Client: The target is the CdiI immunity protein domain-containing protein from Micromonosporaceae.

Target sequence: MTDIGSSGLPESLRARIAERSALSPIDKVRALLHGYVHDADSFDEVREELRDTAETSTLFLEQYLVALETILSEPQPEGTLLRLVAGDGNRGLDDPTDASAAAYLRRLLETLRSVIASAKG

Starting minibinder: MSKRKFSEEGQLLLMDFRQQLMEALDNGEPDQFEDIEEDALKLVEEGSESEPFESEDAKYMREYIQRIYNRVIRRKRR

Predicted structure:
Amino acid sequence: MTDIGSSGLPESLRARIAERSALSPIDKVRALLHGYVHDADSFDEVREELRDTAETSTLFLEQYLVALETILSEPQPEGTLLRLVAGDGNRGLDDPTDASAAAYLRRLLETLRSVIASAKG
Amino acid sequence: MSKRKFSEEGQLLLMDFRQQLMEALDNGEPDQFEDIEEDALKLVEEGSESEPFESEDAKYMREYIQRIYNRVIRRKRR
């Protein structure tokens, strides 16, 4: 593995990054929810894990932010946002509706904006 | 903390490492965790010898690899 596209890093590593970067907006939001929300005990934990990630790189966090902006700016099929938050995010909503799920996702979006802005100074 | 900068290659390695752990966890493949960590540490060692990583960054990257490992694994245990 002496000749890789960016001197020294394996091609398999770069391929995985490229695959994750090429995910659709909805699949990026799924990845965000699976990675940071599904197993969190509180929203404070979500925020802290996002901050911890931002200490090493904001690359995927920036992609998650754009993906959230995309899916929240467009109409989604009925039930889509609810399934994301309640299913992929494992969040029990008091009012299990797309509107409540959208509110949760907007909170997550604002948190991402704050974390990214803080990491960049 | 937010001012500590890894090289571009270091950022990519740490980011990929975290993602691999999260994906293995999500797929129910915890038997891969130690292999993923071992591979990441090997890349840091090789990188510090072959110069995508400065030696000070390599030390710090090993510390972050262990930190990330513990944070991700701990979340899934319960």

Consultant: All structures and binding outcomes here are computed predictions, with no measurements behind them.

Client: Consider E9->M/Q11->H/D26->Q/L43->F. Does it raise, lower, or preserve binding?

Consultant: It lowers predicted binding sharply. On the target, M9 trades L9 for P10 and L13, H11 hydrogen-bonds to the T56 backbone, Q26 reaches H38 but loses the hydrogen bond to H34, and F43 leaves P10. The binder shifts and its first helix sheds hydrophobic contacts, which may explain the drop, but no single mutation can be blamed.

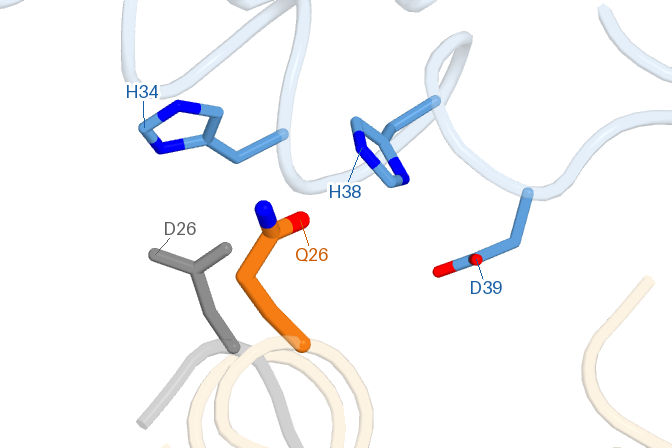
D26->Q beside target H34, H38 and D39, with the old side chain gray, the new one orange and target residues blue. The close-ups each come from a single predicted structure, whose polar contacts are dashed; the text counts only contacts that most of the models share.

Client: Is Q19->H/M22->F tolerated without loss of affinity?

Consultant: Yes, and predicted affinity even improves, so this becomes the working design. In the first helix, H19 still lies against target R20 and F60, with a hydrogen bond to R20 replacing one to target Y64. F22 covers target G35 as methionine does. Glycine leaves its backbone exposed, which may suit a flat ring.

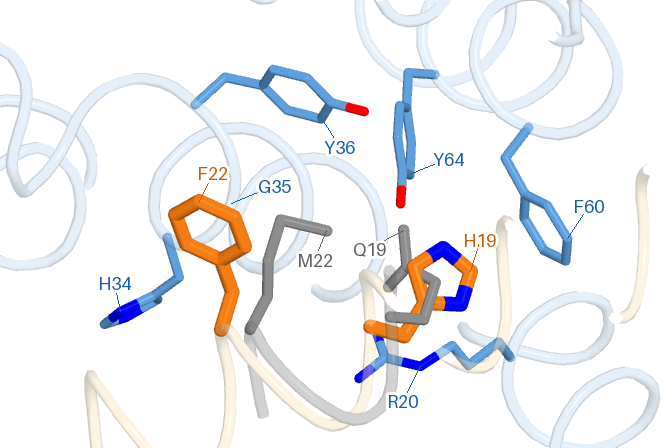
Q19->H/M22->F with target R20, G35, F60 and Y64.

Client: Can E9->D/E56->D be regarded as beneficial for engaging the target?

Consultant: No, it is predicted to be inconsequential and is not kept. D9 stays against target L9 and adds hydrogen bonds to S7 and the G8 backbone in that loop, apparently to little effect. Binder position 56 has no lasting contact with either acid.

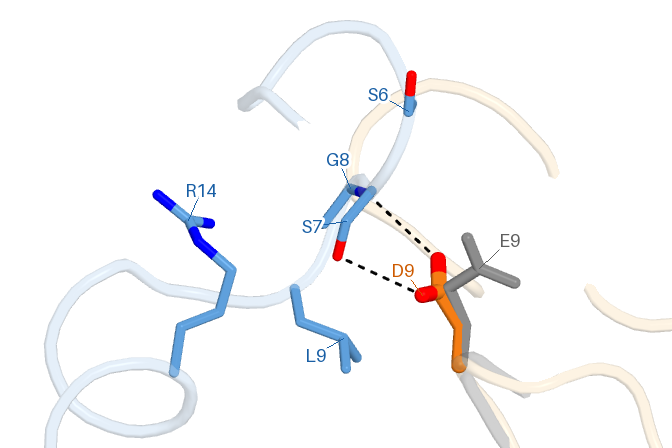
E9->D beside target S7, G8 and L9.

Client: If the K3->Q/H19->Q variant were made, would it lose grip?

Consultant: No, its modelled grip stays about the same. Q3 gives up target A119 and only grazes the region around T56. Q19 matches histidine's contacts with target R20 and F60, which points to F22 as the likelier source of the earlier gain. The working design retains K3 and H19.

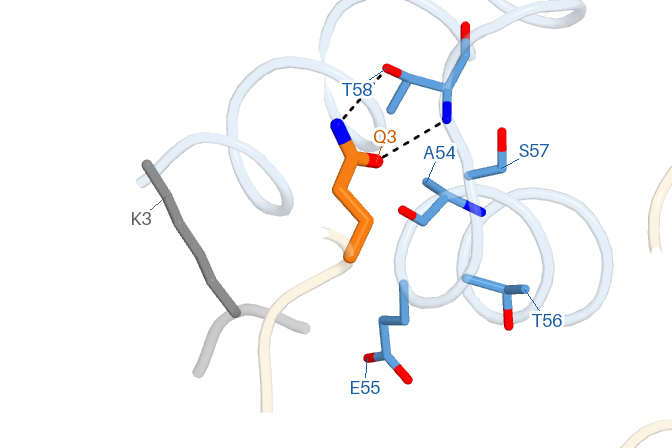
K3->Q near target A54 through T58, with the old binder laid onto the new pose.

Client: What does F22->A/L25->H/D26->T/R75->Y do to binding?

Consultant: It greatly lowers predicted binding. A22 touches target H34 instead of G35, and Y75 forfeits salt bridges to target E45 and E49. H25 and Y75 gain hydrogen bonds to target D39, while T26 preserves the bond to H34. Removing the ring and the positive charge plausibly outweighs those additions.

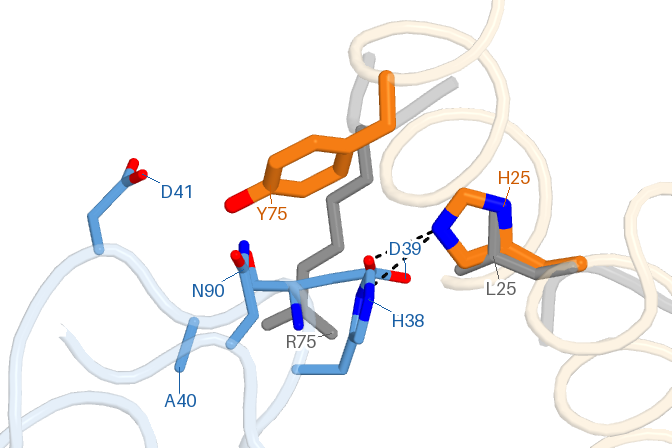
R75->Y and L25->H near target H38, D39 and D41, with the old binder laid onto the new pose.

Client: Is E9->D/F17->Y/D26->Y/R71->K tolerated?

Consultant: Yes, and computed affinity improves, making this the working design. Y26 lies against target H34 and H38 and removes a negative charge near target D39, while binder E23 picks up a hydrogen bond to H34. D9 again bonds to target S7 and G8, Y17 makes no stable contact, and K71 retains salt bridges to target E49 and D52. Aromatic packing and reduced repulsion at 26 are plausible causes, though neither is isolated.

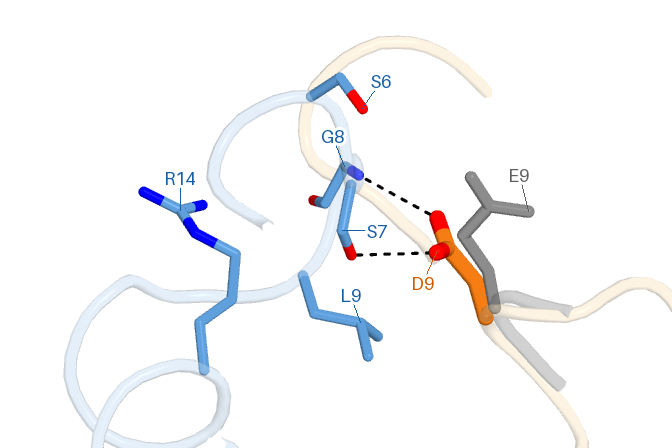
E9->D with target S7, G8 and L9.

Client: Does P30->V/L43->N count as beneficial?

Consultant: No, predicted binding hardly moves. Both sit in the second helix, where position 30 stays off the target. Polar N43 loses most of leucine's packing with target P10, while binder D39 gains a salt bridge to target R16, possibly compensating.

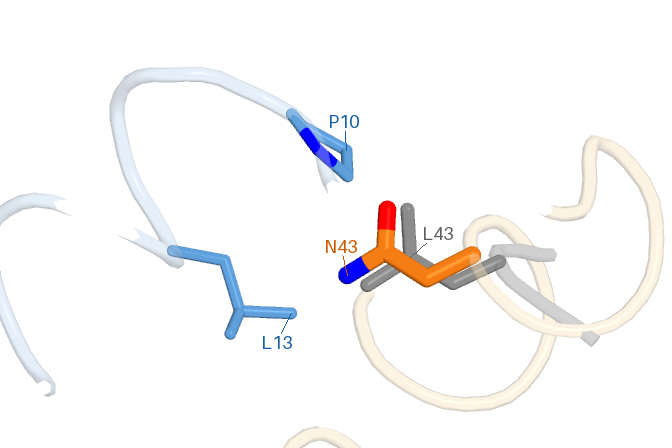
L43->N beside target P10 and L13.

Client: Would L12->F/R78->H loosen the grip?

Consultant: No, the expected grip is similar. F12 remains among hydrophobic target residues, keeping I17 and L59 and exchanging L9 for I4 and F60, so this patch seems to have room for a ring. At the binder's tail, H78 loses the salt bridges to target D41 and E45.

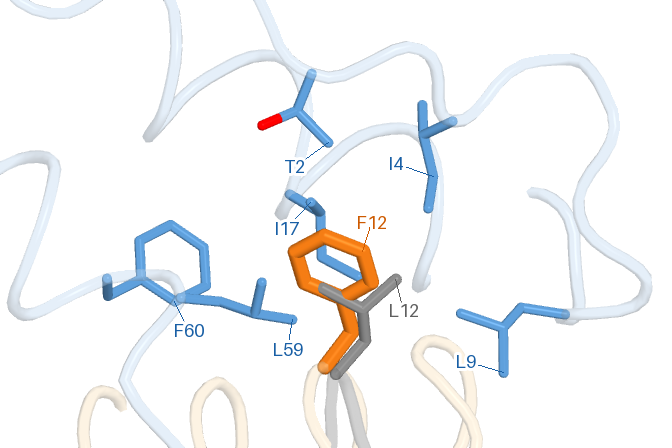
L12->F among target I4, L9, I17, L59 and F60.

Client: Consider R4->K/R18->H/Y26->D/K71->R. Does binding rise, fall, or hold?

Consultant: It falls steeply in the prediction, and the binder shifts. R18 reaches from the first helix to target G35, Y36 and E49, whereas the shorter, mostly neutral histidine only brushes Y36 and T53. D26 loses target H38, R71 keeps the salt bridges, and K4 is out of contact. Losing R18 probably matters, but undoing Y26 may contribute too.

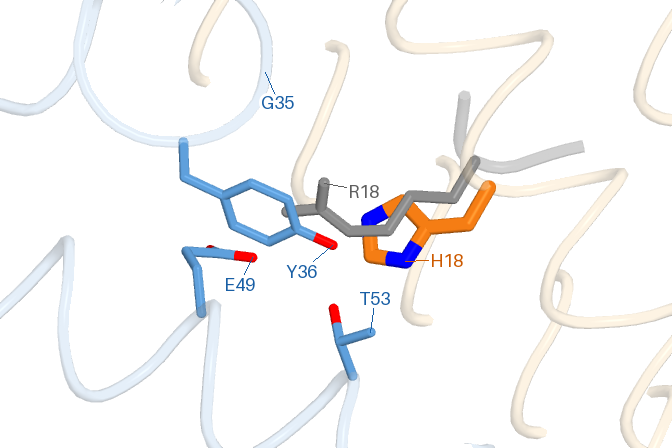
R18->H with target G35, Y36, E49 and T53.

Client: Is L14->F/M15->L/E49->A/Y60->F tolerated without loss of affinity?

Consultant: Yes, with predicted affinity essentially unchanged. F14 settles against target T56, while binder F60 lacks the hydroxyl that bonds to it. L15 keeps target S57 and F60 and exchanges T53 and T56 for L59, suggesting that another hydrophobic side chain can serve here. Binder position 49 remains off the interface.

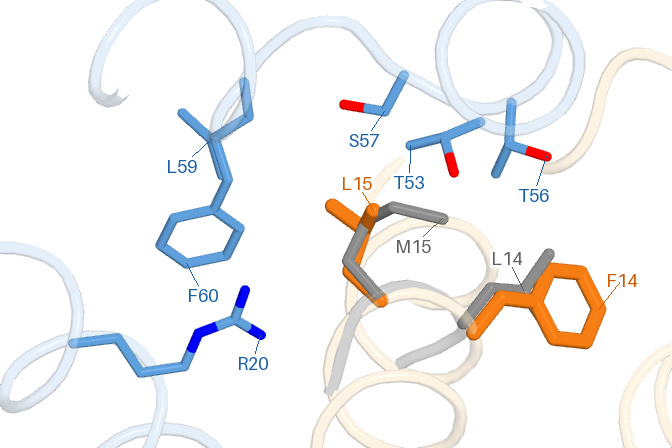
M15->L and L14->F near target T56, S57, L59 and F60.

Client: Can F6->E/R75->Y be regarded as beneficial?

Consultant: No, it is computed to be roughly neutral. E6 loses the packing against target T56. Y75 stays on target D39 and replaces arginine's salt bridges with a hydrogen bond to target E45. That makes R75->Y a less likely explanation for the earlier drop involving F22->A.

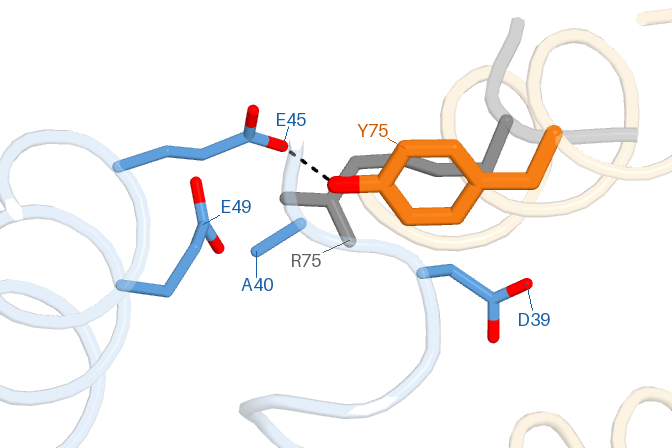
R75->Y beside target D39, E45 and E49.

Client: If D9->N/Y64->H were made, would it lose grip?

Consultant: No, its predicted grip holds. N9 keeps target L9 without the hydrogen bonds to S7 and G8, and H64 retains little of tyrosine's contact with target T56. These interactions appear dispensable.

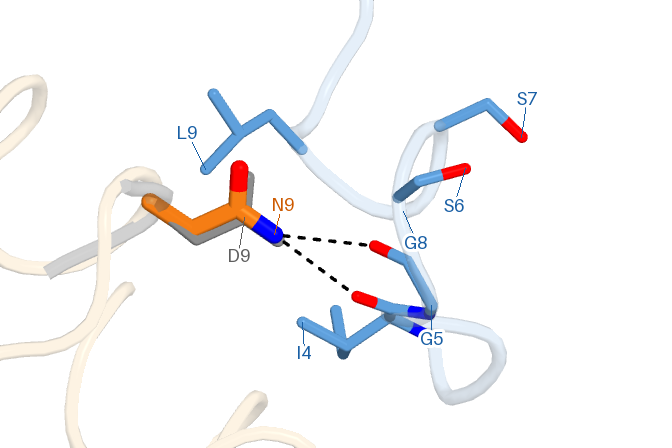
D9->N beside target S7, G8 and L9.

Client: Does Q11->W/R78->P raise, lower, or preserve binding?

Consultant: It lowers predicted binding. Bulky W11 spreads over target E55, T56 and S57, giving up glutamine's hydrogen bond to S57 and contact with L59. P78 cannot form salt bridges with target D41 and E45. Since the H78 design tolerates losing those, tryptophan or proline's backbone constraint may be responsible.

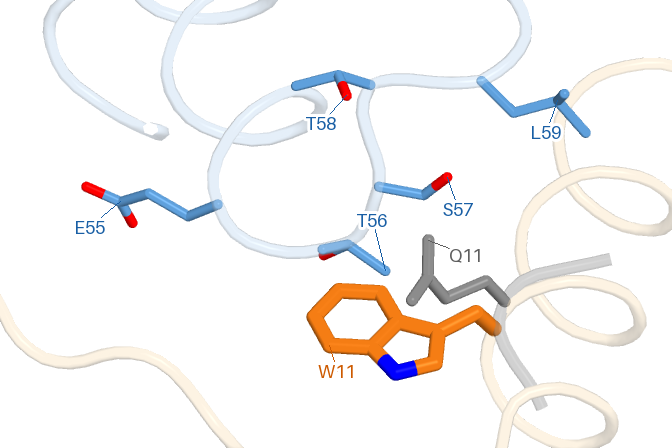
Q11->W along target E55 through L59.

Client: Is D9->E/R75->K tolerated?

Consultant: Yes, with computed affinity about level. E9 keeps target L9 but drops the hydrogen bonds to that loop. K75 pairs with target D41 and E45 rather than E45 and E49, so this acidic patch seems to accept either positive side chain.

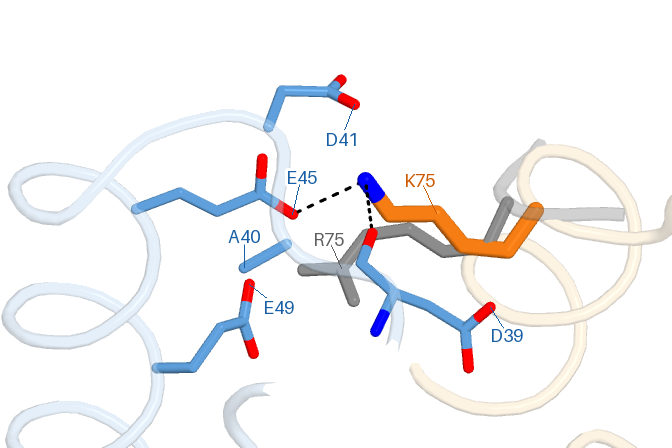
R75->K among target D39, D41, E45 and E49.

Client: Is M15->K/E23->N beneficial for engagement?

Consultant: No, it is predicted to be highly detrimental, and the binder docks differently. M15 nestles among target T53, T56, S57 and F60, whereas K15 goes to G35, Y36 and E49. N23 loses the hydrogen bond to target H34. A charge probably suits methionine's uncharged site poorly, though the two mutations are not separated.

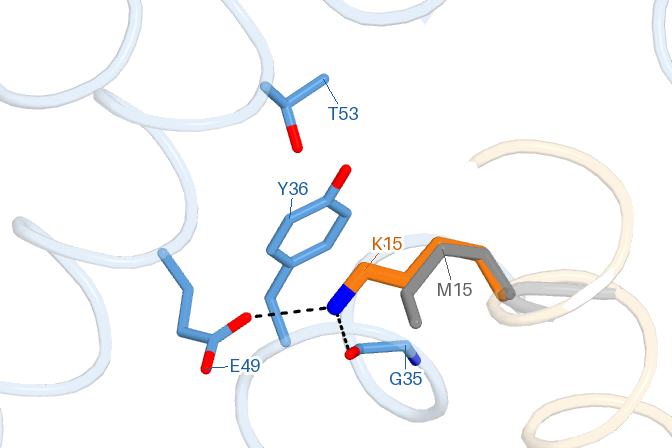
M15->K with target G35, Y36, E49 and T53, with the old binder laid onto the new pose.

Client: Would R4->W/L13->F/E49->M/R67->H lose grip on the target?

Consultant: Yes, its modelled grip loosens greatly. H67 reduces a salt bridge with target D52 to a hydrogen bond, and binder F13 presses more closely on target L13. W4 only skims target E55, and M49 stays clear. The binder shifts, perhaps through added bulk at 13 or lost charge at 67.

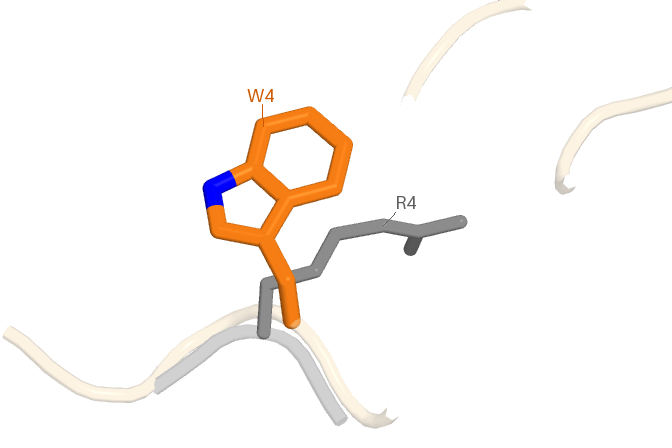
R4->W, with no target residue close enough to draw.

Client: Consider Q11->N/F22->E/R75->Y/R78->K. What happens to binding?

Consultant: Predicted binding drops sharply. E22 puts a carboxylate where the ring covers target G35, probably a poor match for a region bordered by acids. N11 loses the hydrogen bond to target S57, Y75 gives up its salt bridges, and K78 pairs only with target D41. These losses may add up.

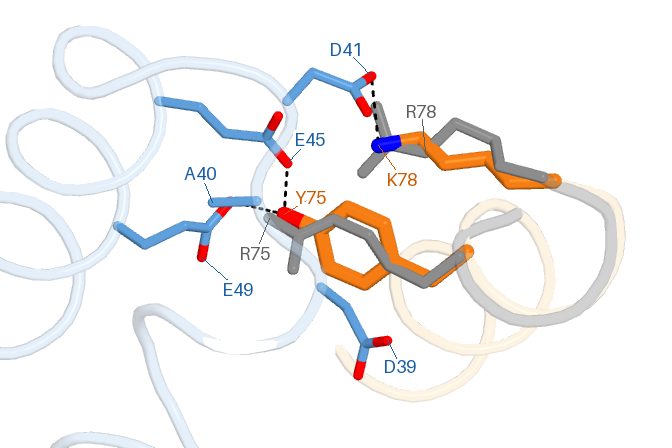
R75->Y and R78->K near target D39, D41, E45 and E49.

Client: Is K3->R/Y60->W tolerated without loss of affinity?

Consultant: Yes, expected affinity is much the same. R3 merely grazes target E55. W60 loses the hydrogen bond to target T56, as phenylalanine does, again suggesting that this bond is optional.

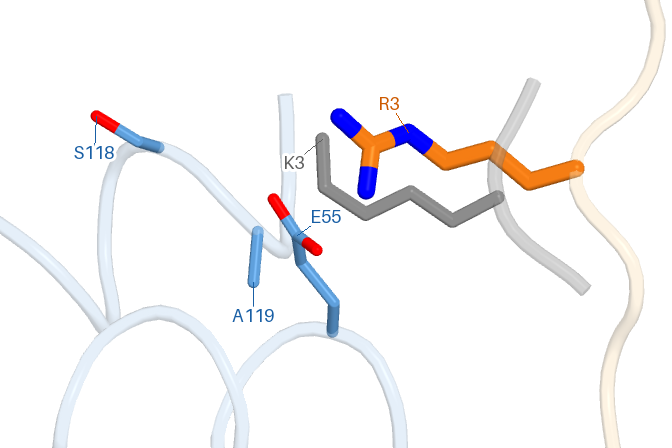
K3->R with target E55, S118 and A119.

Client: Can K3->D/S48->E be regarded as beneficial?

Consultant: No, it makes little predicted difference. Neither loop position holds a target contact before or after, which probably explains why the added acids are accepted.

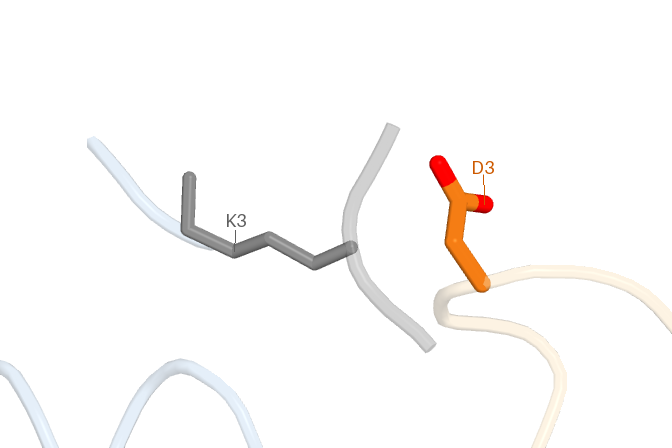
K3->D, with the old binder laid onto the new pose and no target residue close enough to draw.

Client: Which design comes out best, and what does this target want?

Consultant: The working design carrying E9->D/F17->Y/Q19->H/M22->F/D26->Y/R71->K is predicted to bind far better than the start, with a confidently modelled interface.

Final sequence: MSKRKFSEDGQLLLMDYRHQLFEALYNGEPDQFEDIEEDALKLVEEGSESEPFESEDAKYMREYIQRIYNKVIRRKRR

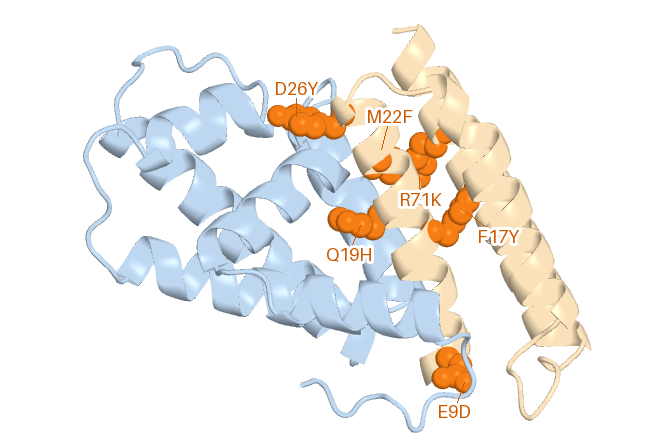
The final complex, with the target pale blue, the binder pale orange and side chains that differ from the start as orange spheres.

Consultant: Because the mutations come in groups, preferences at single positions are inferences. In the binder's first helix, the predictions favor hydrophobic residues at 12 and 15 for the patch around target L59 and F60, glutamine at 11 for S57, and arginine at 18 for G35, Y36 and E49. They also favor aromatic rings at 22, over target G35, and at 26, against H34 and H38. In the third helix, they favor positive side chains at 67 and 71 facing target D52 and E49.

Binder positions 3, 9, 19, 60 and 75 appear more forgiving, and extra hydrogen bonds do not by themselves improve predicted binding. The predictions argue against a charge at 15, alanine or an acid at 22, histidine in place of R18 or R67, and possibly bulky rings at 11 and 13.